# Antibody substitutions against a PemK/MazF family toxin

The target was a type II toxin-antitoxin system PemK/MazF family toxin from *Thomasclavelia ramosa*.

Target sequence: MNIKRGEVYYINIENKTNHIQNGHRPYLIVSNNKCNEYSPTLLAVALTTKLKRLEMPTHVEINDLKVKSMALCEQIFTVSRDDICDENYMGTISNKTLHKINIALIESLGIID

Starting antibody Fv (heavy chain H: and light chain L:, each numbered sequentially): VH: QVQLVQSGAEVKKPGESVKVSCKASGYTFNPLFLHWVRQAPGQGLEWMGWIFVPEDITQYNEKFKGRVTITADKSTSTAYMELSSLRSEDTAVYYCAREVYTSLYWGQGTTVTVSS VL: DIQMTQSPSSLSASVGDRVTITCKASQNIGEDFAWYQQKPGKAPKLLISSTSSSVSGVPSRFSGSGSGTDFTLTISSLQPEDFATYFCQQDYSLPATFGQGTKVEIK

Here is the predicted structure of the unmutated complex.
């Protein structure tokens, strides 16, 4: 399976806290493509269809999916390759949107350079 | 592999409604995106709309605005398409189609005939 | 809406012929494009995804090419089971739209 950065999958991630997105939700793959090709684990950010607090620098509106969404770049998850399949695919975001995601990830991770 | 099984053929009169079902079979899958596409005799494919089943979000082709309703029952993995105010030009084969990655996988089709 | 225009609308060919079908989009759609085969009384079957990506179970004689607005399906050596109608589809924006179809007939 050839998973790429910028692809969105509907994945179930179990979490015991109610502060973090939980359950069966869309996730945007943000790990680099070398990782995506070989690693049993990938990095993803949660998406939501509830477009609240768009002014937050870690939130990115996504208009280039079939379902209008917002990425929550402060909610970064490790996902298993085994949870990703063609049946769970929701779409791929544009390079323009992915650039905005990169900026939000830098903000979320506190990277100052 | 998930199969889509549609309800049987229907004969209708102008002004009536038709409701076609599309059931996804298989233990492990509910469809994420399900499309409805029709094909009039000797004609091409015409997209009617889609549903994103997990959140019950729909979009419709503006051509059918006000006449088409797409719904889903998550518990039975069954989608429905209802077309109201039928006209003779609505005579067609109606397909449901499930998205898998960038591909569509089609049900067997449901023939709807609208005649006076 | 994005219009998808196929050429030709029909063609006659013999077994072993090389067949080329084209599809033109009314605007740039990148590579969000697929080809389908439909036999009479049957649902469409996917042949080529993402413009040129091979599909499991589809013979290698089917190939796709193009980008942007101009797309091509090629059947390198037509077989008896390939006599069917072929449709292109864009998945770039809603509504998803299809070409009018190209009927490939035996001659």
């Amino acid at each position: 399976m050839n998973i790429k950065r910028g692809e969105v999958y509907y994945i179930n991630i179990e979490n015991k806290t109610n502060h973090i997105q939980n359950g069966h939700r869309p996730y945007l793959i943000v790990s680099n493509n070398k990782c995506n090709e070989y690693s049993p684990t990938l990095l993803a950010v949660a998406l939501t269809t509830k477009l609240k607090r768009l002014e937050m620098p870690t939130h990115v509106e996504i208009n280039d999916l079939k379902v209008k969404s917002m990425a929550l770049c402060e909610q970064i998850f490790t996902v298993s390759r085994d949870d990703i399949c063609d049946e769970n695919y929701m779409g791929t975001i544009s390079n323009k949107t992915l650039h905005k995601i990169n900026i939000a990830l830098i903000e979320s991770l506190g990277i100052i350079d | 592999q998930v199969q889509l099984v549609q309800s049987g053929a229907e004969v209708k009169k102008p002004g009536e409604s038709v409701k076609v079902s599309c059931k996804a079979s298989g233990y492990t899958f509910n469809p994420l995106f399900l499309h409805w596409v029709r094909q009039a005799p000797g004609q091409g494919l015409e997209w009617m709309g889609w549903i994103f089943v997990p959140e019950d979000i729909t979009q419709y082709n503006e051509k059918f605005k006000g006449r088409v309703t797409i719904t889903a029952d998550k518990s039975t993995s069954t989608a429905y398409m209802e077309l109201s105010s039928l006209r003779s030009e609505d005579t067609a084969v109606y397909y449901c189609a499930r998205e898998v990655y960038t591909s569509l996988y089609w049900g067997q089709g449901t023939t709807v005939t609208v005649s006076s | 809406d994005i219009q998808m225009t196929q050429s030709p609308s029909s063609l006659s060919a013999s077994v072993g012929d090389r067949v080329t079908i084209t599809c033109k989009a009314s605007q740039n759609i990148g590579e969000d494009f697929a080809w389908y085969q439909q036999k009479p009384g049957k649902a469409p079957k996917l042949l080529i995804s993402s413009t040129s990506s091979s599909v499991s179970g589809v013979p290698s004689r089917f190939s796709g090419s193009g980008s942007g607005t101009d797309f091509t399906l090629t059947i390198s050596s037509l077989q008896p089971e390939d006599f069917a109608t072929y449709f292109c589809q864009q998945d770039y924006s809603l509504p998803a739209t299809f070409g009018q179809g190209t009927k490939v007939e035996i001659k």

All structures and binding effects here were computed, and none has been tested experimentally.

## The heavy chain around target Tyr10 and Met90

Round 1 combined H:Phe33Glu, H:Phe52Tyr and H:Pro54Ile: a far worse predicted binder than the start. H:Phe33 had packed against target Lys66, Val67 and Met90, H:Phe52 against Tyr10, Val67 and Met90, and H:Pro54 against Tyr10. The variant could not be placed reliably on the target. Putting a carboxylate into this largely nonpolar patch may have been costly, though any of the substitutions could have contributed.

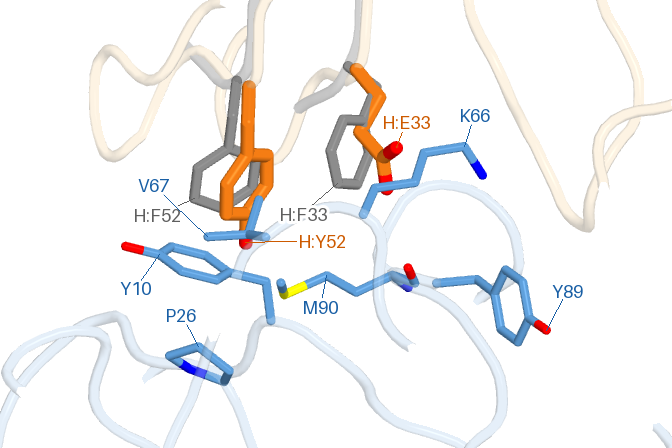
H:Phe33Glu and H:Phe52Tyr laid onto the earlier pose near target Tyr10, Val67 and Met90, with old side chains gray, new ones orange and target residues blue. Only one of the repeated predictions is pictured each time, with dashes for its possible hydrogen bonds; the text follows the consensus of the predictions, so the two can differ.

In round 2, the predicted effect of H:Leu32Arg with H:Tyr101Phe was much weaker binding. H:Leu32 had rested against target Tyr10 and Asn88, while H:Tyr101 had hydrogen-bonded to Glu7 and packed against Asp86 and Tyr89. No dependable pose emerged, but phenylalanine lacks the hydroxyl for that hydrogen bond, and arginine may have been too bulky at H:32.

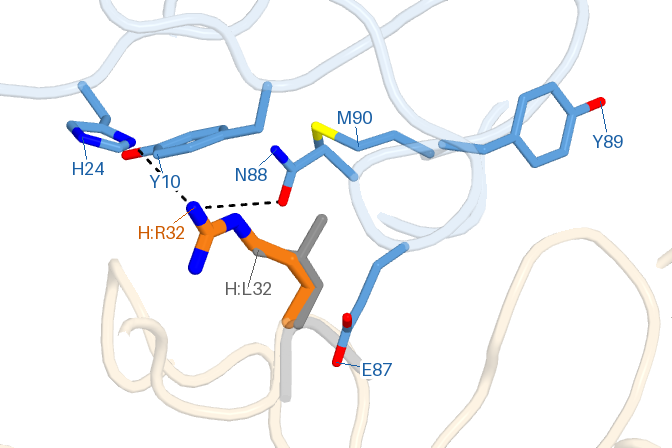
H:Leu32Arg near target Tyr10, Glu87 and Asn88.

## Target Lys66 and its surroundings

Round 3 tried H:Glu99Gln with L:Leu94Asp, and predicted binding went up. H:Glu99 had formed a salt bridge with target Lys66, which glutamine only grazed. However, L:Asp94 bridged to that lysine where leucine had made no lasting contact, joining L:Asp91. H:Ile57 also settled against target Thr49. The negative charge had effectively moved to the light chain, perhaps to a better position. This variant became the running best.

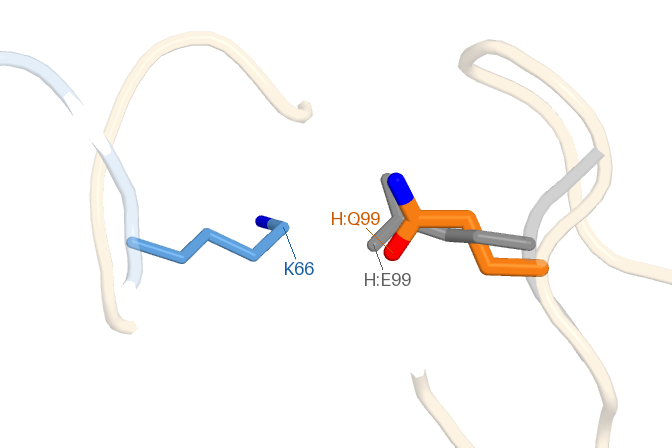
H:Glu99Gln beside target Lys66.

By the model's reckoning, round 4's H:Gln99Tyr and H:Tyr101His variant was a far weaker binder than the running best. Its placement was too uncertain to read contacts from. Tyrosine may have crowded the space beside target Lys66, and the shorter histidine may have fallen short of Glu7.

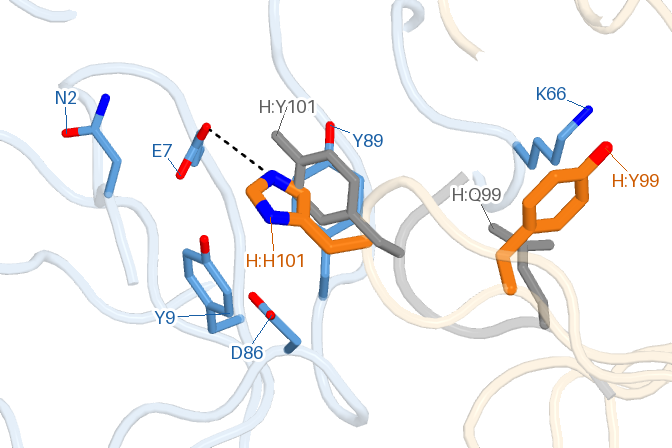
H:Gln99Tyr and H:Tyr101His near target Glu7, Lys66, Asp86 and Tyr89.

Round 5 paired H:Leu32His with H:Phe33Asn: a much worse binder in the prediction. The original side chains had together covered target Tyr10, Asn88, Met90, Lys66 and Val67. No convincing complex was found, plausibly because a small, polar asparagine could not replace the phenyl ring against valine and methionine.

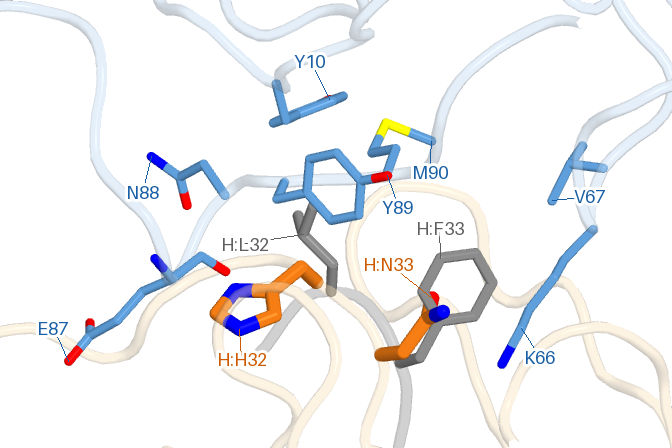
H:Leu32His and H:Phe33Asn near target Tyr10, Val67, Asn88 and Met90.

## Around target Glu7, Asp86 and Glu87

In round 6, the expected effect of H:Phe52Trp with H:Tyr101Arg was stronger binding. Tryptophan kept phenylalanine's packing against target Tyr10, Val67 and Met90. Arginine gave up tyrosine's backbone hydrogen bond with Asp86 but formed salt bridges with Glu7 and Asp86, hydrogen-bonded to Tyr9 and still lay against Asp86 and Tyr89. A long, positively charged side chain seemed well matched to this acidic site. Both substitutions were carried forward.

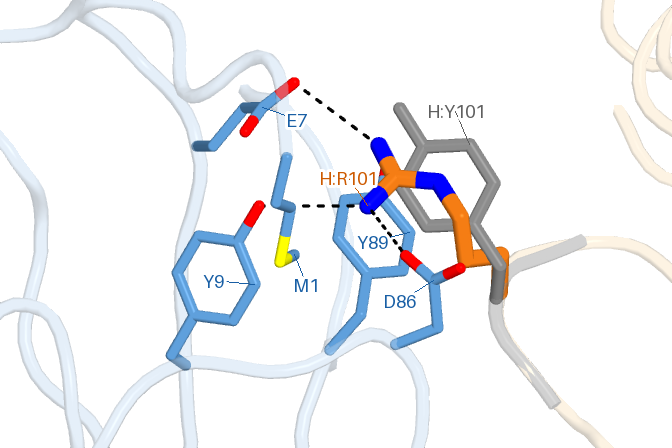
H:Tyr101Arg among target Glu7, Tyr9, Asp86 and Tyr89.

Round 7 introduced H:Leu32Phe and H:Arg98Ser, and predicted binding fell steeply. Phenylalanine retained leucine's contacts and added target Glu87, and H:Arg101 made the backbone hydrogen bond with Asp86. However, H:Arg98 had formed a salt bridge with Glu87 in the running best, and serine had no stable contact. That lost charge pair was a plausible cause, though the larger ring at H:32 may have shared the blame.

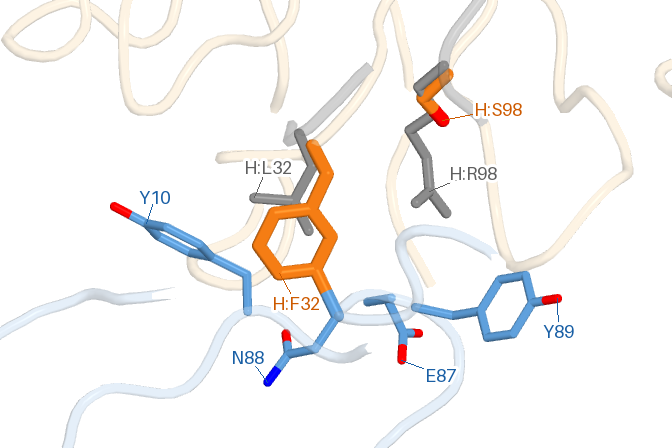
H:Leu32Phe and H:Arg98Ser near target Tyr10, Glu87 and Asn88.

Round 8's H:Leu32Phe and H:Phe33Leu variant was modeled as a far weaker binder than the running best. Exchanging these neighbors preserved the composition but left no trustworthy pose. Hydrophobicity alone was apparently insufficient: it seemed to matter whether the ring faced target Lys66 and Val67 or Tyr10 and Asn88.

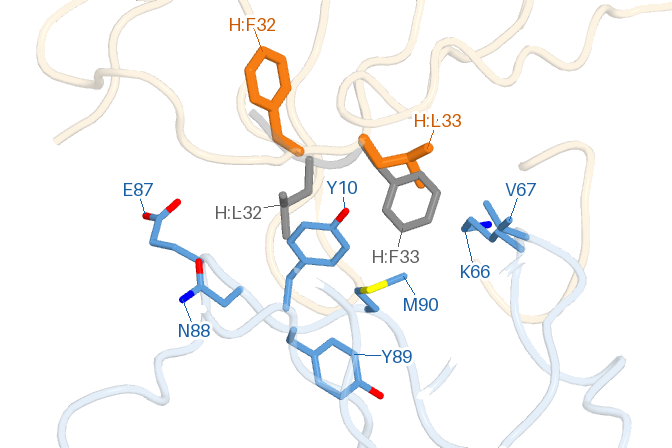
H:Leu32Phe and H:Phe33Leu near target Tyr10, Lys66, Val67 and Asn88.

Round 9 combined H:Phe29Trp, H:Val100Ala and L:Asp91Leu: a worse predicted binder. Neither residue at H:29 engaged the target, and alanine still touched Asp86 and Glu87 as valine had. L:Leu91 exchanged the salt bridge with target Lys66 for a hydrogen bond involving the backbone, probably a poorer way to hold a charged residue. H:Ile57 also left Thr49.

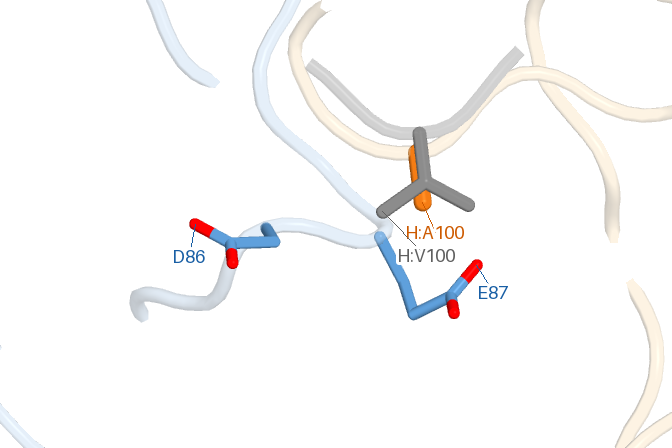
H:Val100Ala beside target Asp86 and Glu87.

## The heavy-chain loops at target Tyr10 and Tyr89

In round 10, the computed effect of H:Leu32Pro with H:Trp52Phe was binding neither appreciably stronger nor weaker, so the running best stayed. Proline kept the contact with target Asn88 but lost Tyr10, while phenylalanine covered the same residues as tryptophan. This suggested that leucine was dispensable, and that arginine had supplied much of round 6's gain, although neither idea was tested alone.

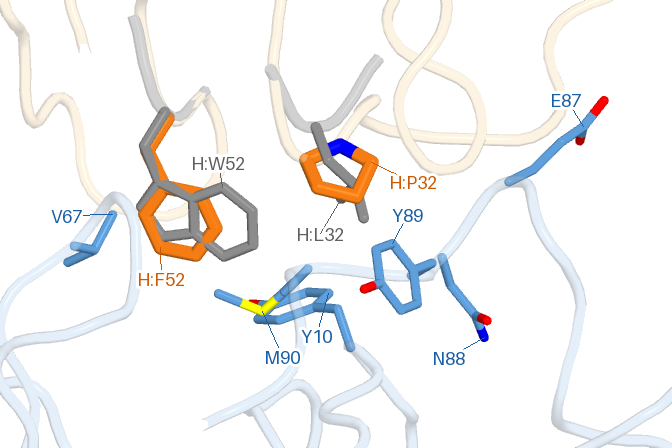
H:Leu32Pro and H:Trp52Phe near target Tyr10, Val67, Asn88 and Met90.

Round 11 brought H:Pro31Ser, H:Leu32Thr and H:Thr102His, and predicted binding rose. Serine packed against target Tyr10, where proline had made no steady contact. Threonine gave up leucine's packing and only brushed Glu87. H:His102 both packed against and hydrogen-bonded to Tyr89, which its predecessor had scarcely reached. H:Trp52 also gained Pro26, and H:Arg101 made the backbone hydrogen bond with Asp86. Smaller or more flexible residues at H:31 and H:32 may have let the loops settle closer. All three substitutions entered the running best.

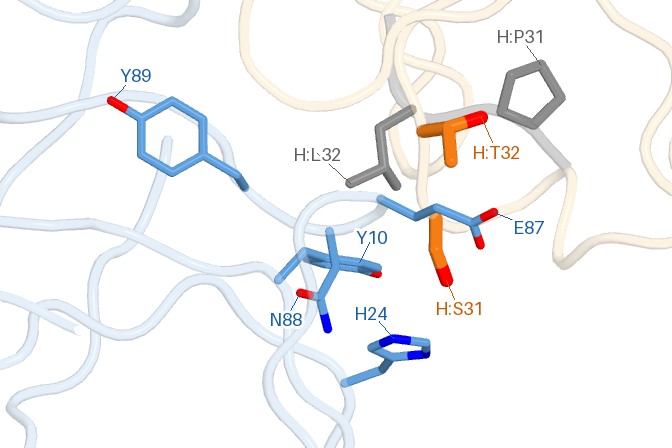
H:Pro31Ser and H:Leu32Thr near target Tyr10, Glu87 and Asn88.

According to the model, round 12's H:Pro54Val and H:Arg98His variant bound far more weakly than the running best. Valine still packed against target Tyr10, but neighboring H:Glu55 lost its hydrogen bond and packing with Thr49, perhaps because proline had shaped the loop. Histidine, shorter than arginine and mostly uncharged, lost the Glu87 salt bridge, as serine had. New packing by H:Thr32 on Asn88 and H:Ile57 on Val67 did not compensate.

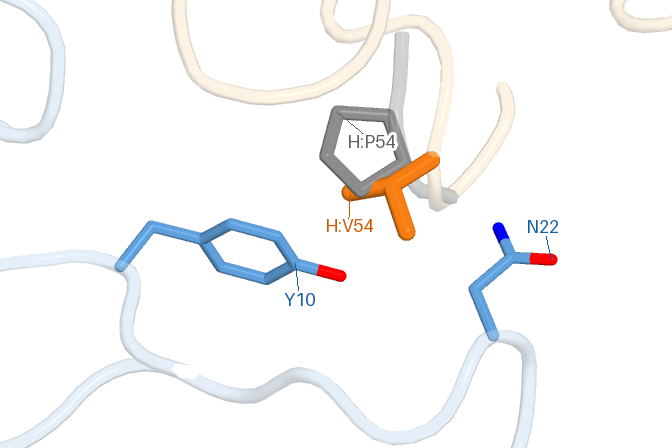
H:Pro54Val near target Tyr10 and Asn22.

## The loops flanking target Lys66

Round 13 paired H:Gln99Val with L:Asp91Ser: a worse binder, as modeled. Valine lost glutamine's light touch on target Lys66. Serine, like leucine in round 9, replaced the salt bridge to that lysine with a hydrogen bond involving the backbone, again pointing to the value of the charge. H:Ser31 also left Tyr10, H:Phe33 left Met90, and H:His102 lost its hydrogen bond to Tyr89.

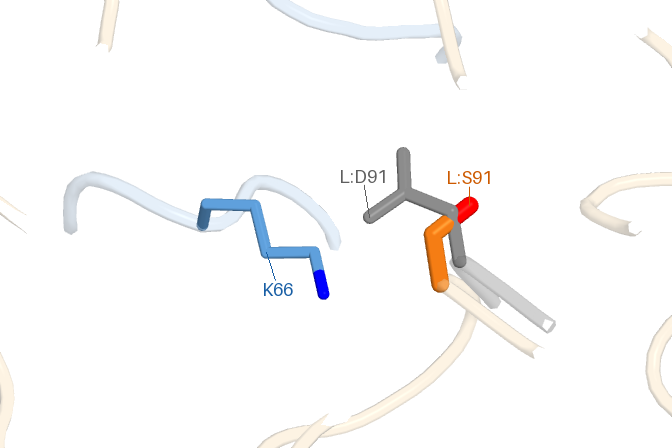
L:Asp91Ser beside target Lys66.

In round 14, the predicted effect of H:Tyr27Phe, H:Gln99His and H:Val100Leu was much weaker binding. H:27 still skimmed target Glu87, histidine made only glancing contacts with Lys66, Asp86 and Tyr89, and leucine packed against Asp86 and Glu87 as valine had. These modest contact changes did not explain so large a loss.

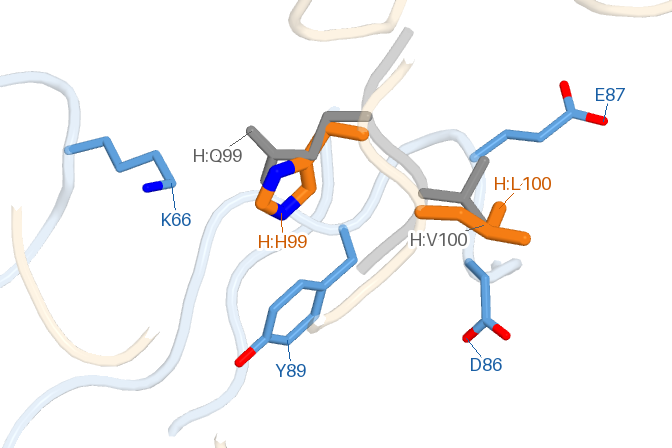
H:Gln99His and H:Val100Leu near target Lys66, Asp86, Glu87 and Tyr89.

Round 15 tried H:Phe33Trp with H:Pro54Phe, and predicted binding dropped sharply. Tryptophan kept target Lys66 and Met90 but lost Val67. H:Phe54 reached beyond Tyr10 to His24, Arg25 and Pro26, and H:Ser31 gained a hydrogen bond to Asn88. Yet H:Trp52 lost Tyr10, H:Ile57 shifted from Thr49 to Val67, and H:Arg101 lost its backbone bond with Asp86. The larger rings seemed to gain surface by displacing their neighbors.

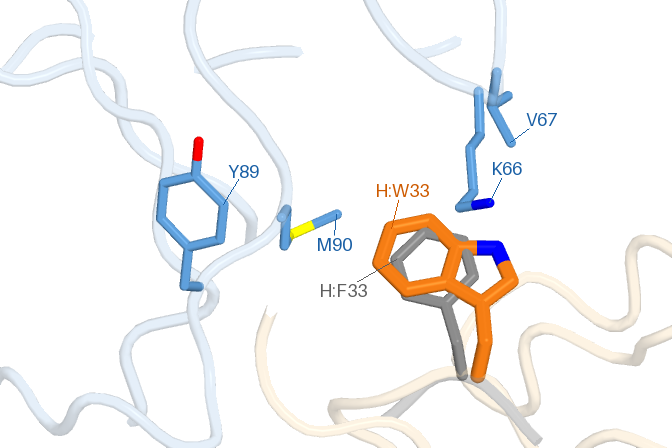
H:Phe33Trp near target Lys66, Val67 and Met90.

## The interface as a whole

The best design overall came from round 11 and was predicted to bind far better than the start, with a confidently modeled interface. It carried H:Pro31Ser, H:Leu32Thr, H:Phe52Trp, H:Glu99Gln, H:Tyr101Arg, H:Thr102His and L:Leu94Asp.

Final sequence: VH: QVQLVQSGAEVKKPGESVKVSCKASGYTFNSTFLHWVRQAPGQGLEWMGWIWVPEDITQYNEKFKGRVTITADKSTSTAYMELSSLRSEDTAVYYCARQVRHSLYWGQGTTVTVSS VL: DIQMTQSPSSLSASVGDRVTITCKASQNIGEDFAWYQQKPGKAPKLLISSTSSSVSGVPSRFSGSGSGTDFTLTISSLQPEDFATYFCQQDYSDPATFGQGTKVEIK

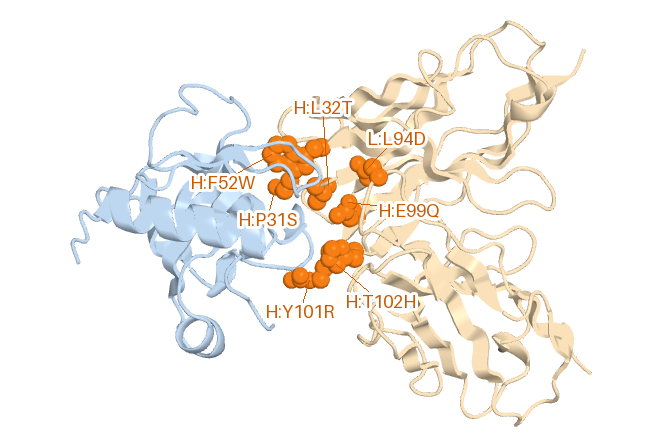
The final complex, with the target pale blue, the binder pale orange and side chains that differ from the start as orange spheres.

Because substitutions always came in groups, individual preferences remained inferences. The predictions favored an aromatic core over target Tyr10, Val67 and Met90: phenylalanine at H:33, the unchanged H:Trp50, and tryptophan or phenylalanine at H:52. Beside it, they favored keeping H:Pro54, with H:Glu55 and H:Ile57 against target Thr49.

Around that core, they favored complementary charges: arginine at H:101 for target Glu7 and Asp86, arginine at H:98 for Glu87, and aspartates at L:91 and L:94 for Lys66. Small residues at H:31 and H:32, glutamine at H:99, valine at H:100 and histidine at H:102, against target Tyr89, completed the preferred arrangement.

The changes to avoid, by these predictions, were removing the charge at H:98 or L:91, replacing H:Phe33 or H:Pro54, and putting bulky side chains at H:32 or H:99. Every variant that did so was predicted to bind more weakly, even when it gained contacts elsewhere.